# Shaping a nanobody against YajD

The target is YajD, a putative HNH nuclease from Staphylococcaceae. The site spans helical and loop residues and mixes exposed hydrophobic side chains with charged ones.

Target sequence: MKEVNTIPLKKCNKVNCNKLIDFKESYCDEHRHLKNEYKKNYDSLRYERDKMFVRFYNSKQWKDTRRTVMFRDDNLCQNCLRNGLYTKANVVDHVIEVKDDYDKRLDTDNLEALCHECHNNKTIREKKRRAGEG

Starting nanobody (VHH): EVQLLESGGGLVQPGGSLRLSCAASGFTFSDSSLYWVRQAPGKGPEWVSTIRKYDDRTYYADSVKGRFTISRDNSKNTLYLQMNSLRAEDTAVYYCAKFDAGDDDGVKYYRGQGTLVTVSS

Numbering runs sequentially along each chain, without an antibody scheme. At the start, the binder's CDR2 faces target F71, R72, D74 and D109, and CDR1 reaches D74 and L81. CDR3 lies over D74, N75, L76, Y86 and K88, while framework residues cover L81, R82 and Y86.

All structures and shifts in binding described here are computed, and none is measured. Each step alters the parent, meaning the best design so far, and changes always refer to binder residues.

## 1. R57K and A101V

In CDR2, R57 forms a salt bridge with target D109; in CDR3, A101 grazes target N75. The variant comes out about level in the prediction, so the parent stays. K57 keeps the bridge, V101 takes over the N75 contact from binder V107, and binder Y109 reaches target Y86. The contacts seem mostly to be redistributed.

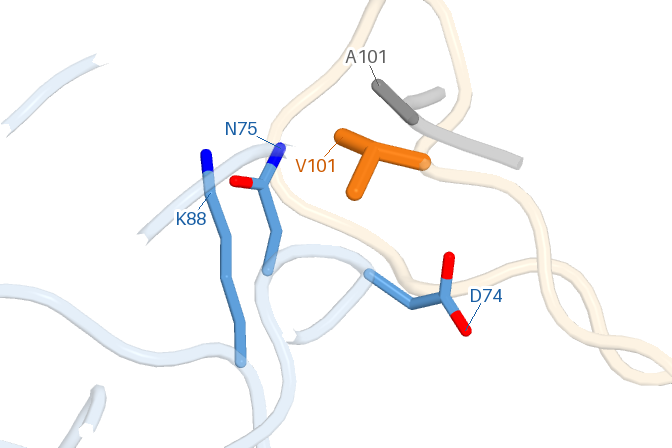
A101V beside target D74, N75 and K88, with the old side chain gray, the new one orange and target residues blue. These views use one predicted model apiece and draw its polar contacts as dashes; the text follows the consensus of the predictions, so the two can differ.

## 2. S33R, Y35F, R52N and F99L

S33 skims target R72 and D74, Y35 hydrogen-bonds to D74 and touches L81, R52 rests against R72, and F99 covers D74, L76 and Y86. These changes are predicted to destabilize the complex severely and are dropped. No reliable binding arrangement emerges. Losing the Y35 hydroxyl could matter, but the effects cannot be separated.

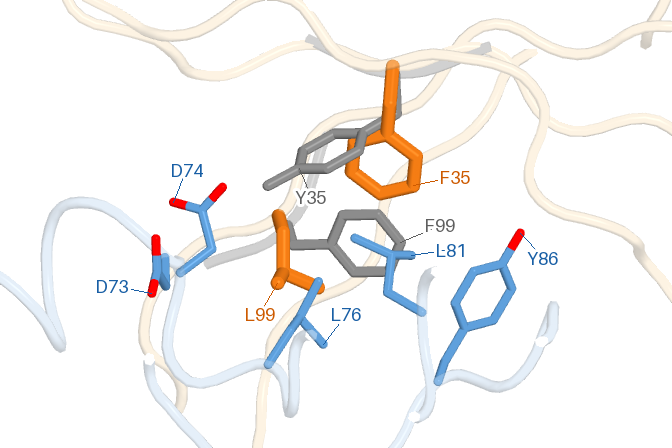
F99L and Y35F overlaid on the parent's pose, near target D74, L76, L81 and Y86.

## 3. R52K

R52 lies against target R72, bringing two positive charges close together. The lysine variant comes out far behind in the prediction and is discarded. Its position on the target is uncertain. Since the charge is conserved, arginine's reach or flat guanidinium group may matter in this parent.

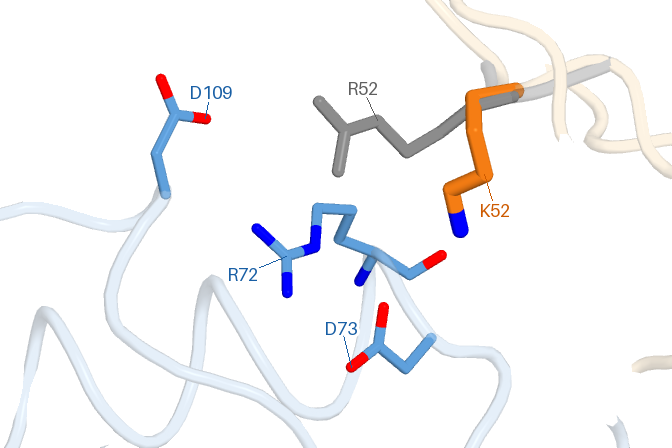
R52K overlaid on the parent's pose, with target R72, D73 and D109.

## 4. Y109I

Y109, in CDR3, has no consistent partner on the target. Predicted binding is essentially unchanged, and the parent is retained. I109 meets target Y86, binder V107 shifts from target N75 toward Y86 and T87, and binder A101 picks up N75. Added contacts evidently need not add stability.

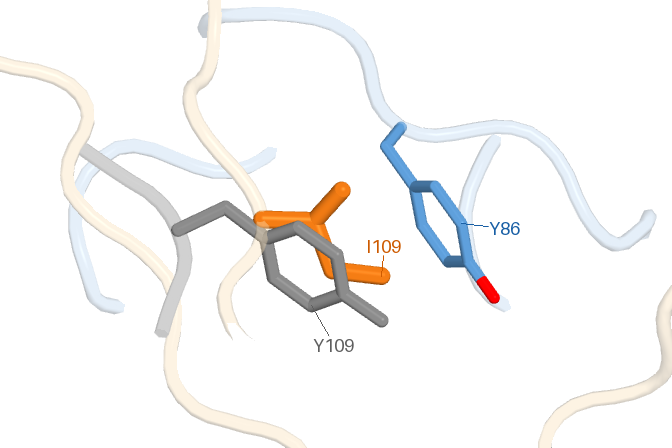
Y109I next to target Y86.

## 5. Y35W, K53I, Y54L and V107T

Y35 hydrogen-bonds to target D74. K53 forms a salt bridge with that aspartate and bonds to the backbone of target F71, which Y54 also touches. V107 contacts target N75, L76 and K88. The modelled interface deteriorates sharply, and the parent stands. The variant cannot be placed with confidence, plausibly because D74 loses both polar partners together.

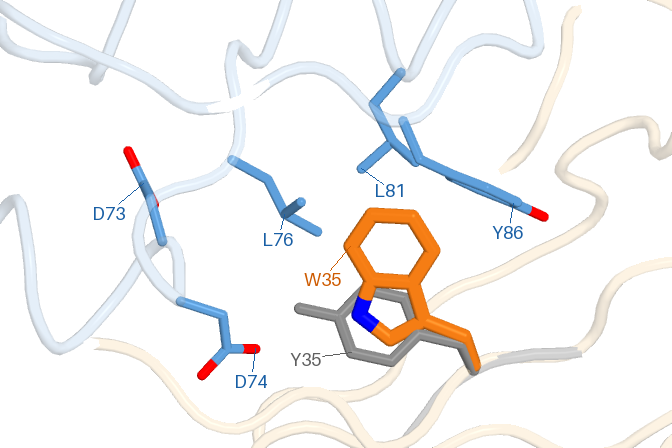
Y35W superimposed on the parent's pose, among target D74, L76 and L81.

## 6. D31S and Y54L

D31, in CDR1, makes no lasting target contact, while Y54 leans on target F71. The pair comes out ahead in the prediction and becomes the parent. S31 remains free, whereas L54 touches target R72 as well as F71. Leucine may fit better between the phenyl ring and arginine's aliphatic stem, although removing the charge at 31 could also contribute.

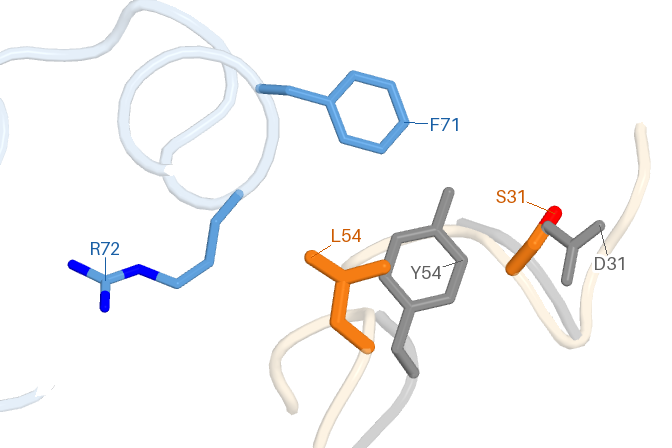
Y54L and D31S, shown with target F71 and R72.

## 7. K53W, R57V, F99W and D105Y

K53 and R57 pair with target D74 and D109, respectively. F99 sits against target D74, L76 and Y86, and D105 brushes K88. In the prediction this variant falls far behind, so it is set aside. No trustworthy pose results. Removing two salt bridges while adding bulky rings is a likely cause.

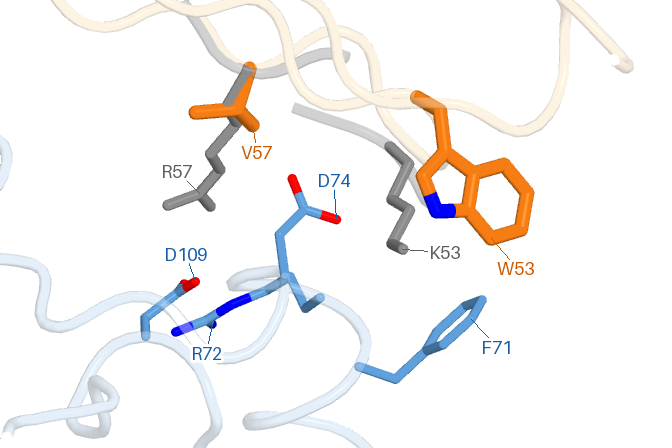
K53W and R57V overlaid on the parent's pose, with target F71, R72, D74 and D109.

## 8. S31D, L54G, G106S and Y109P

S31 and G106 lack steady partners, L54 contacts target F71 and R72, and in this parent Y109 rests on target Y86. The set is predicted to destabilize the complex and is not kept. S106 gains a backbone hydrogen bond to target N75, but G54 and P109 disengage. The lost hydrophobic packing probably outweighs the new bond.

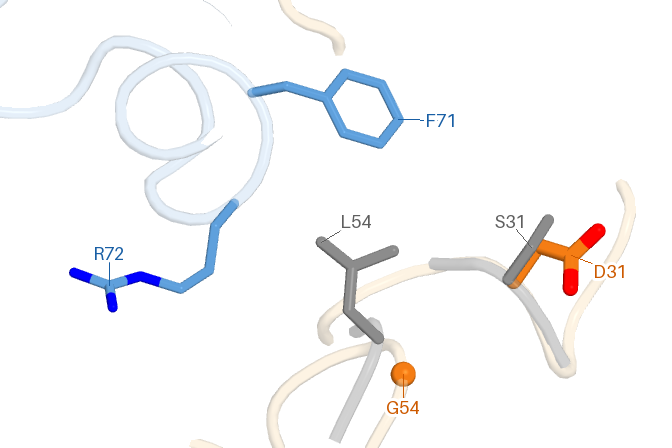
L54G and S31D, shown with target F71 and R72.

## 9. S33F and D105S

Both residues make only glancing contacts, S33 with target R72 and D74, and D105 with K88. The modelled interface deteriorates greatly, leaving the parent in place. Without a dependable pose the reason is speculative, but position 33 may have too little room for a phenyl ring.

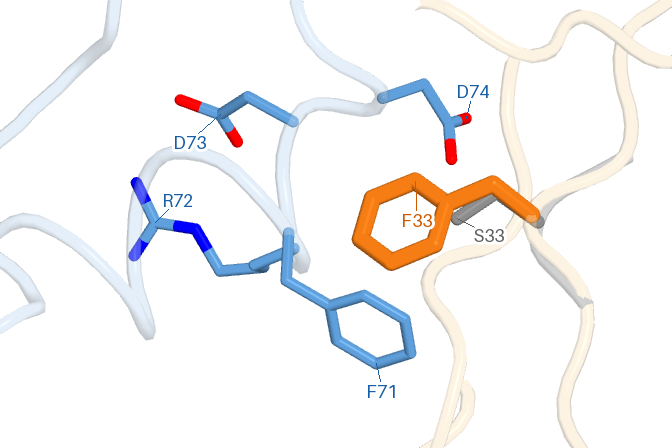
S33F superimposed on the parent's pose, beside target F71, R72, D73 and D74.

## 10. D105W

D105 sits at the fringe of the site, just reaching target K88. Tryptophan leaves the prediction about where it was, and the parent stays. W105 likewise only brushes K88, suggesting that neither charge nor size matters much here.

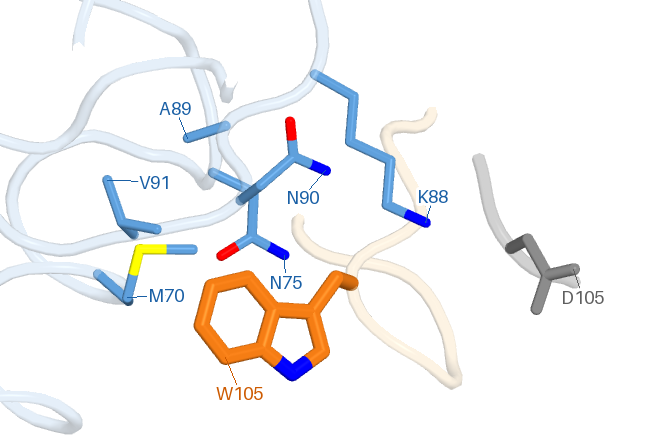
D105W near target N75 and K88, with the parent overlaid on the variant's pose.

## 11. F99R

The F99 ring lies against target D74, L76 and Y86. Arginine is predicted to destabilize the complex strongly and is rejected. The binder finds no convincing placement. Although D74 offers an opposite charge, L76 and Y86 probably need a nonpolar neighbor, and burying a charge beside them would be costly.

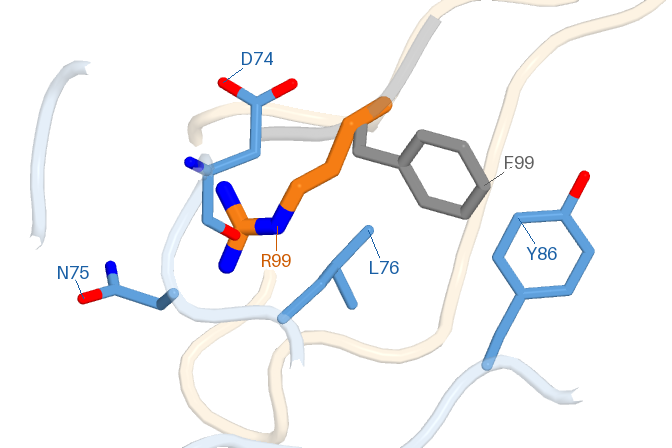
F99R among target D74, N75, L76 and Y86.

## 12. Y109M

Binder Y109 touches target Y86. With methionine the modelled interface improves, and this variant becomes the parent. M109 keeps the contact, while binder P45 and V107 also close against Y86. A slimmer, flexible side chain may let its neighbors gather around the target's ring.

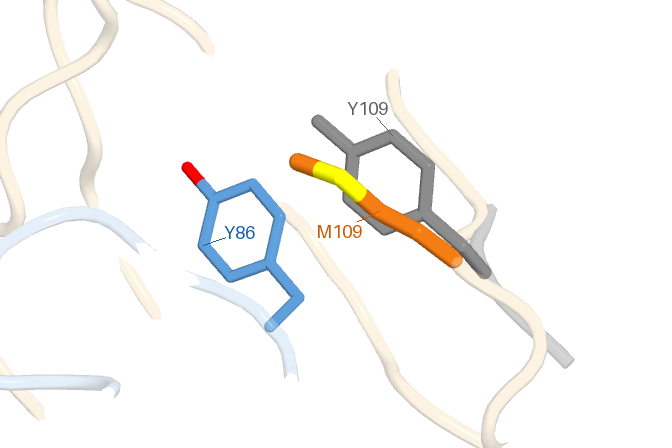
Y109M next to target Y86.

## 13. Y35A and L54G

Y35 hydrogen-bonds to target D74 and nestles against L76 and L81; L54 covers target F71 and R72. The pair comes out far behind in the prediction and is dropped. No clear binding mode remains, presumably because both truncations remove packing surface and one also removes a hydrogen bond.

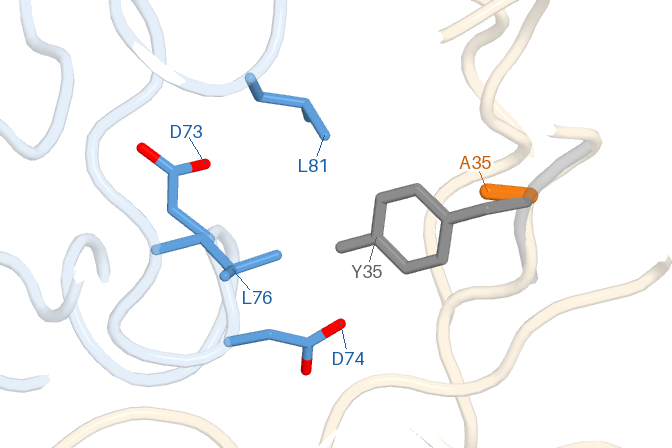
Y35A overlaid on the parent's pose, with target D74, L76 and L81.

## 14. R52K, R57K, G102S and M109I

R52 abuts target R72, R57 pairs with target D109, G102 has no regular partner, and M109 touches target Y86. Together the changes are predicted to stabilize the complex, and all pass into the new parent.

K52 remains near R72 but adds a salt bridge to target D73 and a hydrogen bond to Q78. K57 and I109 preserve their predecessors' contacts, and S102 grazes target N75 and K88. Elsewhere on the binder, S33 bonds to the R72 backbone, A101 meets N75, V37 leaves Y86, and D55 approaches the similarly charged D109.

The new partners of K52 could explain the gain, yet R52K alone falls far behind in step 3. Its effect apparently depends on the surrounding sequence, and no single change can take the credit.

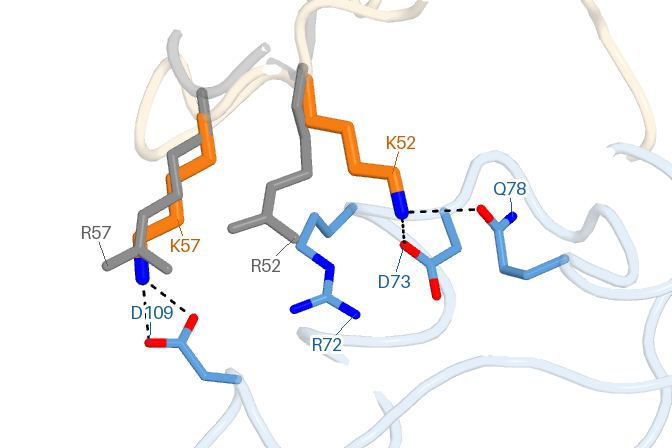
R52K and R57K with target R72, D73, Q78 and D109.

## 15. Y35L and F99V

Y35 engages target D74, L76 and L81, while F99 contacts L76 and Y86. The modelled interface deteriorates, so the parent is kept. V99 retains both partners, but L35 holds only L81. Binder S33 switches its hydrogen bond to D74, and binder D104 loses a salt bridge with target K88. Serine seemingly cannot make up for the lost interactions.

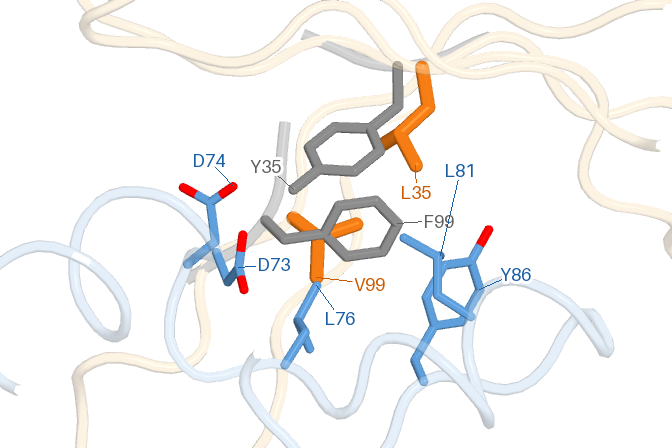
F99V and Y35L among target D74, L76, L81 and Y86.

## 16. S33T, Y35L, T50Q and F99L

S33 bonds to the target's R72 backbone and Y35 to D74; T50 skims target L81, and F99 covers L76 and Y86. This variant comes out far behind in the prediction and is discarded. T33 and Q50 hydrogen-bond to target D74 and Q78, respectively, and L99 keeps its partners. However, L35 disengages and CDR3 loses links to target T87 and K88, losses that the new bonds apparently cannot repay.

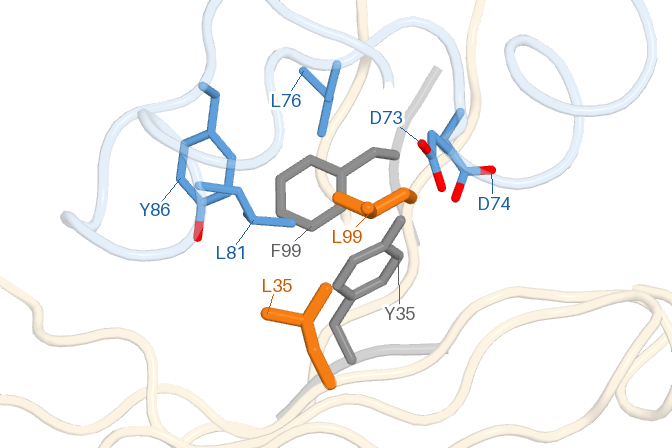
F99L and Y35L with target D74, L76, L81 and Y86.

## 17. K52Y, K57Y, S102D and V107Q

K52 and K57 form salt bridges with target D73 and D109. S102 brushes target N75 and K88, and V107 sits among L76, Y86, T87 and K88. A large destabilization is predicted, and the parent stays. The pose is unresolved; losing both bridges and putting an amide into a largely nonpolar niche are plausible causes.

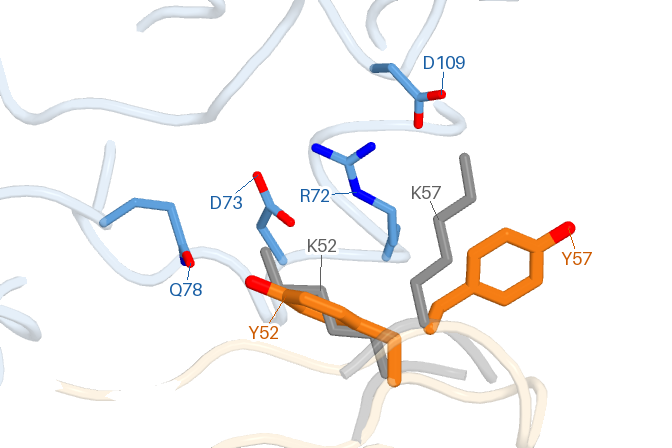
K52Y and K57Y superimposed on the parent's pose, near target R72, D73, Q78 and D109.

## 18. S31I, L34M, S102G and G106S

Of these residues only S102 reaches the target, lightly, at N75 and K88. The variant comes out behind in the prediction and is not adopted. I31, M34 and S106 make no steady contact. Binder G102 and D104 gain backbone hydrogen bonds to K88, but the D104 salt bridge disappears. Moving a glycine may reshape CDR3 unfavorably.

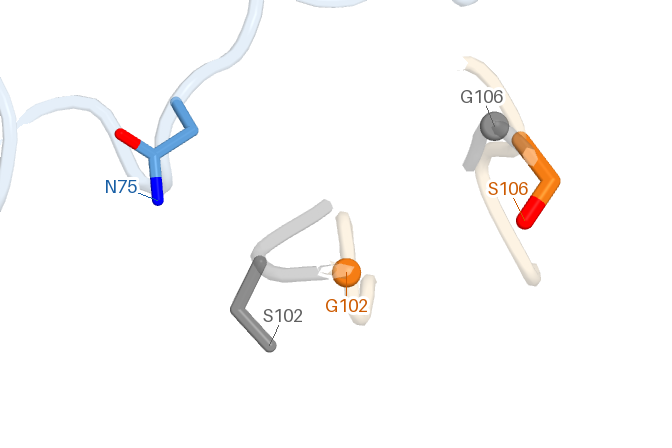
S102G and G106S near target N75.

## The resulting design

The best design comes from step 14 and carries D31S, R52K, Y54L, R57K, G102S and Y109I. It comes out far ahead of the start in the prediction, with a confidently modelled interface.

Final sequence: EVQLLESGGGLVQPGGSLRLSCAASGFTFSSSSLYWVRQAPGKGPEWVSTIKKLDDKTYYADSVKGRFTISRDNSKNTLYLQMNSLRAEDTAVYYCAKFDASDDDGVKIYRGQGTLVTVSS

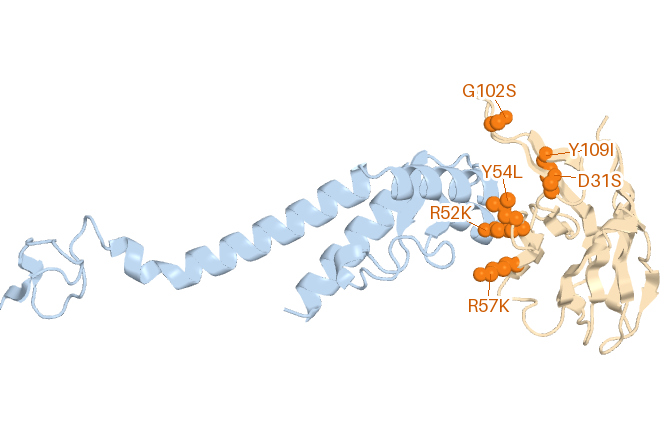
The final complex, with the target pale blue, the binder pale orange and side chains that differ from the start as orange spheres.

## What YajD wants from a binder

The predictions favor nonpolar cover for target L76, L81 and Y86, supplied by binder F99, V107 and an aliphatic residue at 109, with framework P45 and W47 alongside. Binder Y35 combines packing with a hydrogen bond to target D74. Every variant replacing it falls behind, though always with other changes present. Leucine at 54 appears to suit target F71 and R72.

They also favor positive side chains in CDR2, where K52, K53 and K57 meet target D73, D74 and D109, respectively. Either lysine or arginine makes the bridge at 57, while the choice at 52 depends on context. In CDR3, D104 pairs with target K88, whereas position 105 tolerates even tryptophan.

The predictions argue against arginine at 99 and, less directly because the changes come in groups, against bulk at 33, glycine at 54, polar residues at 107 and removal of the CDR2 positive charges.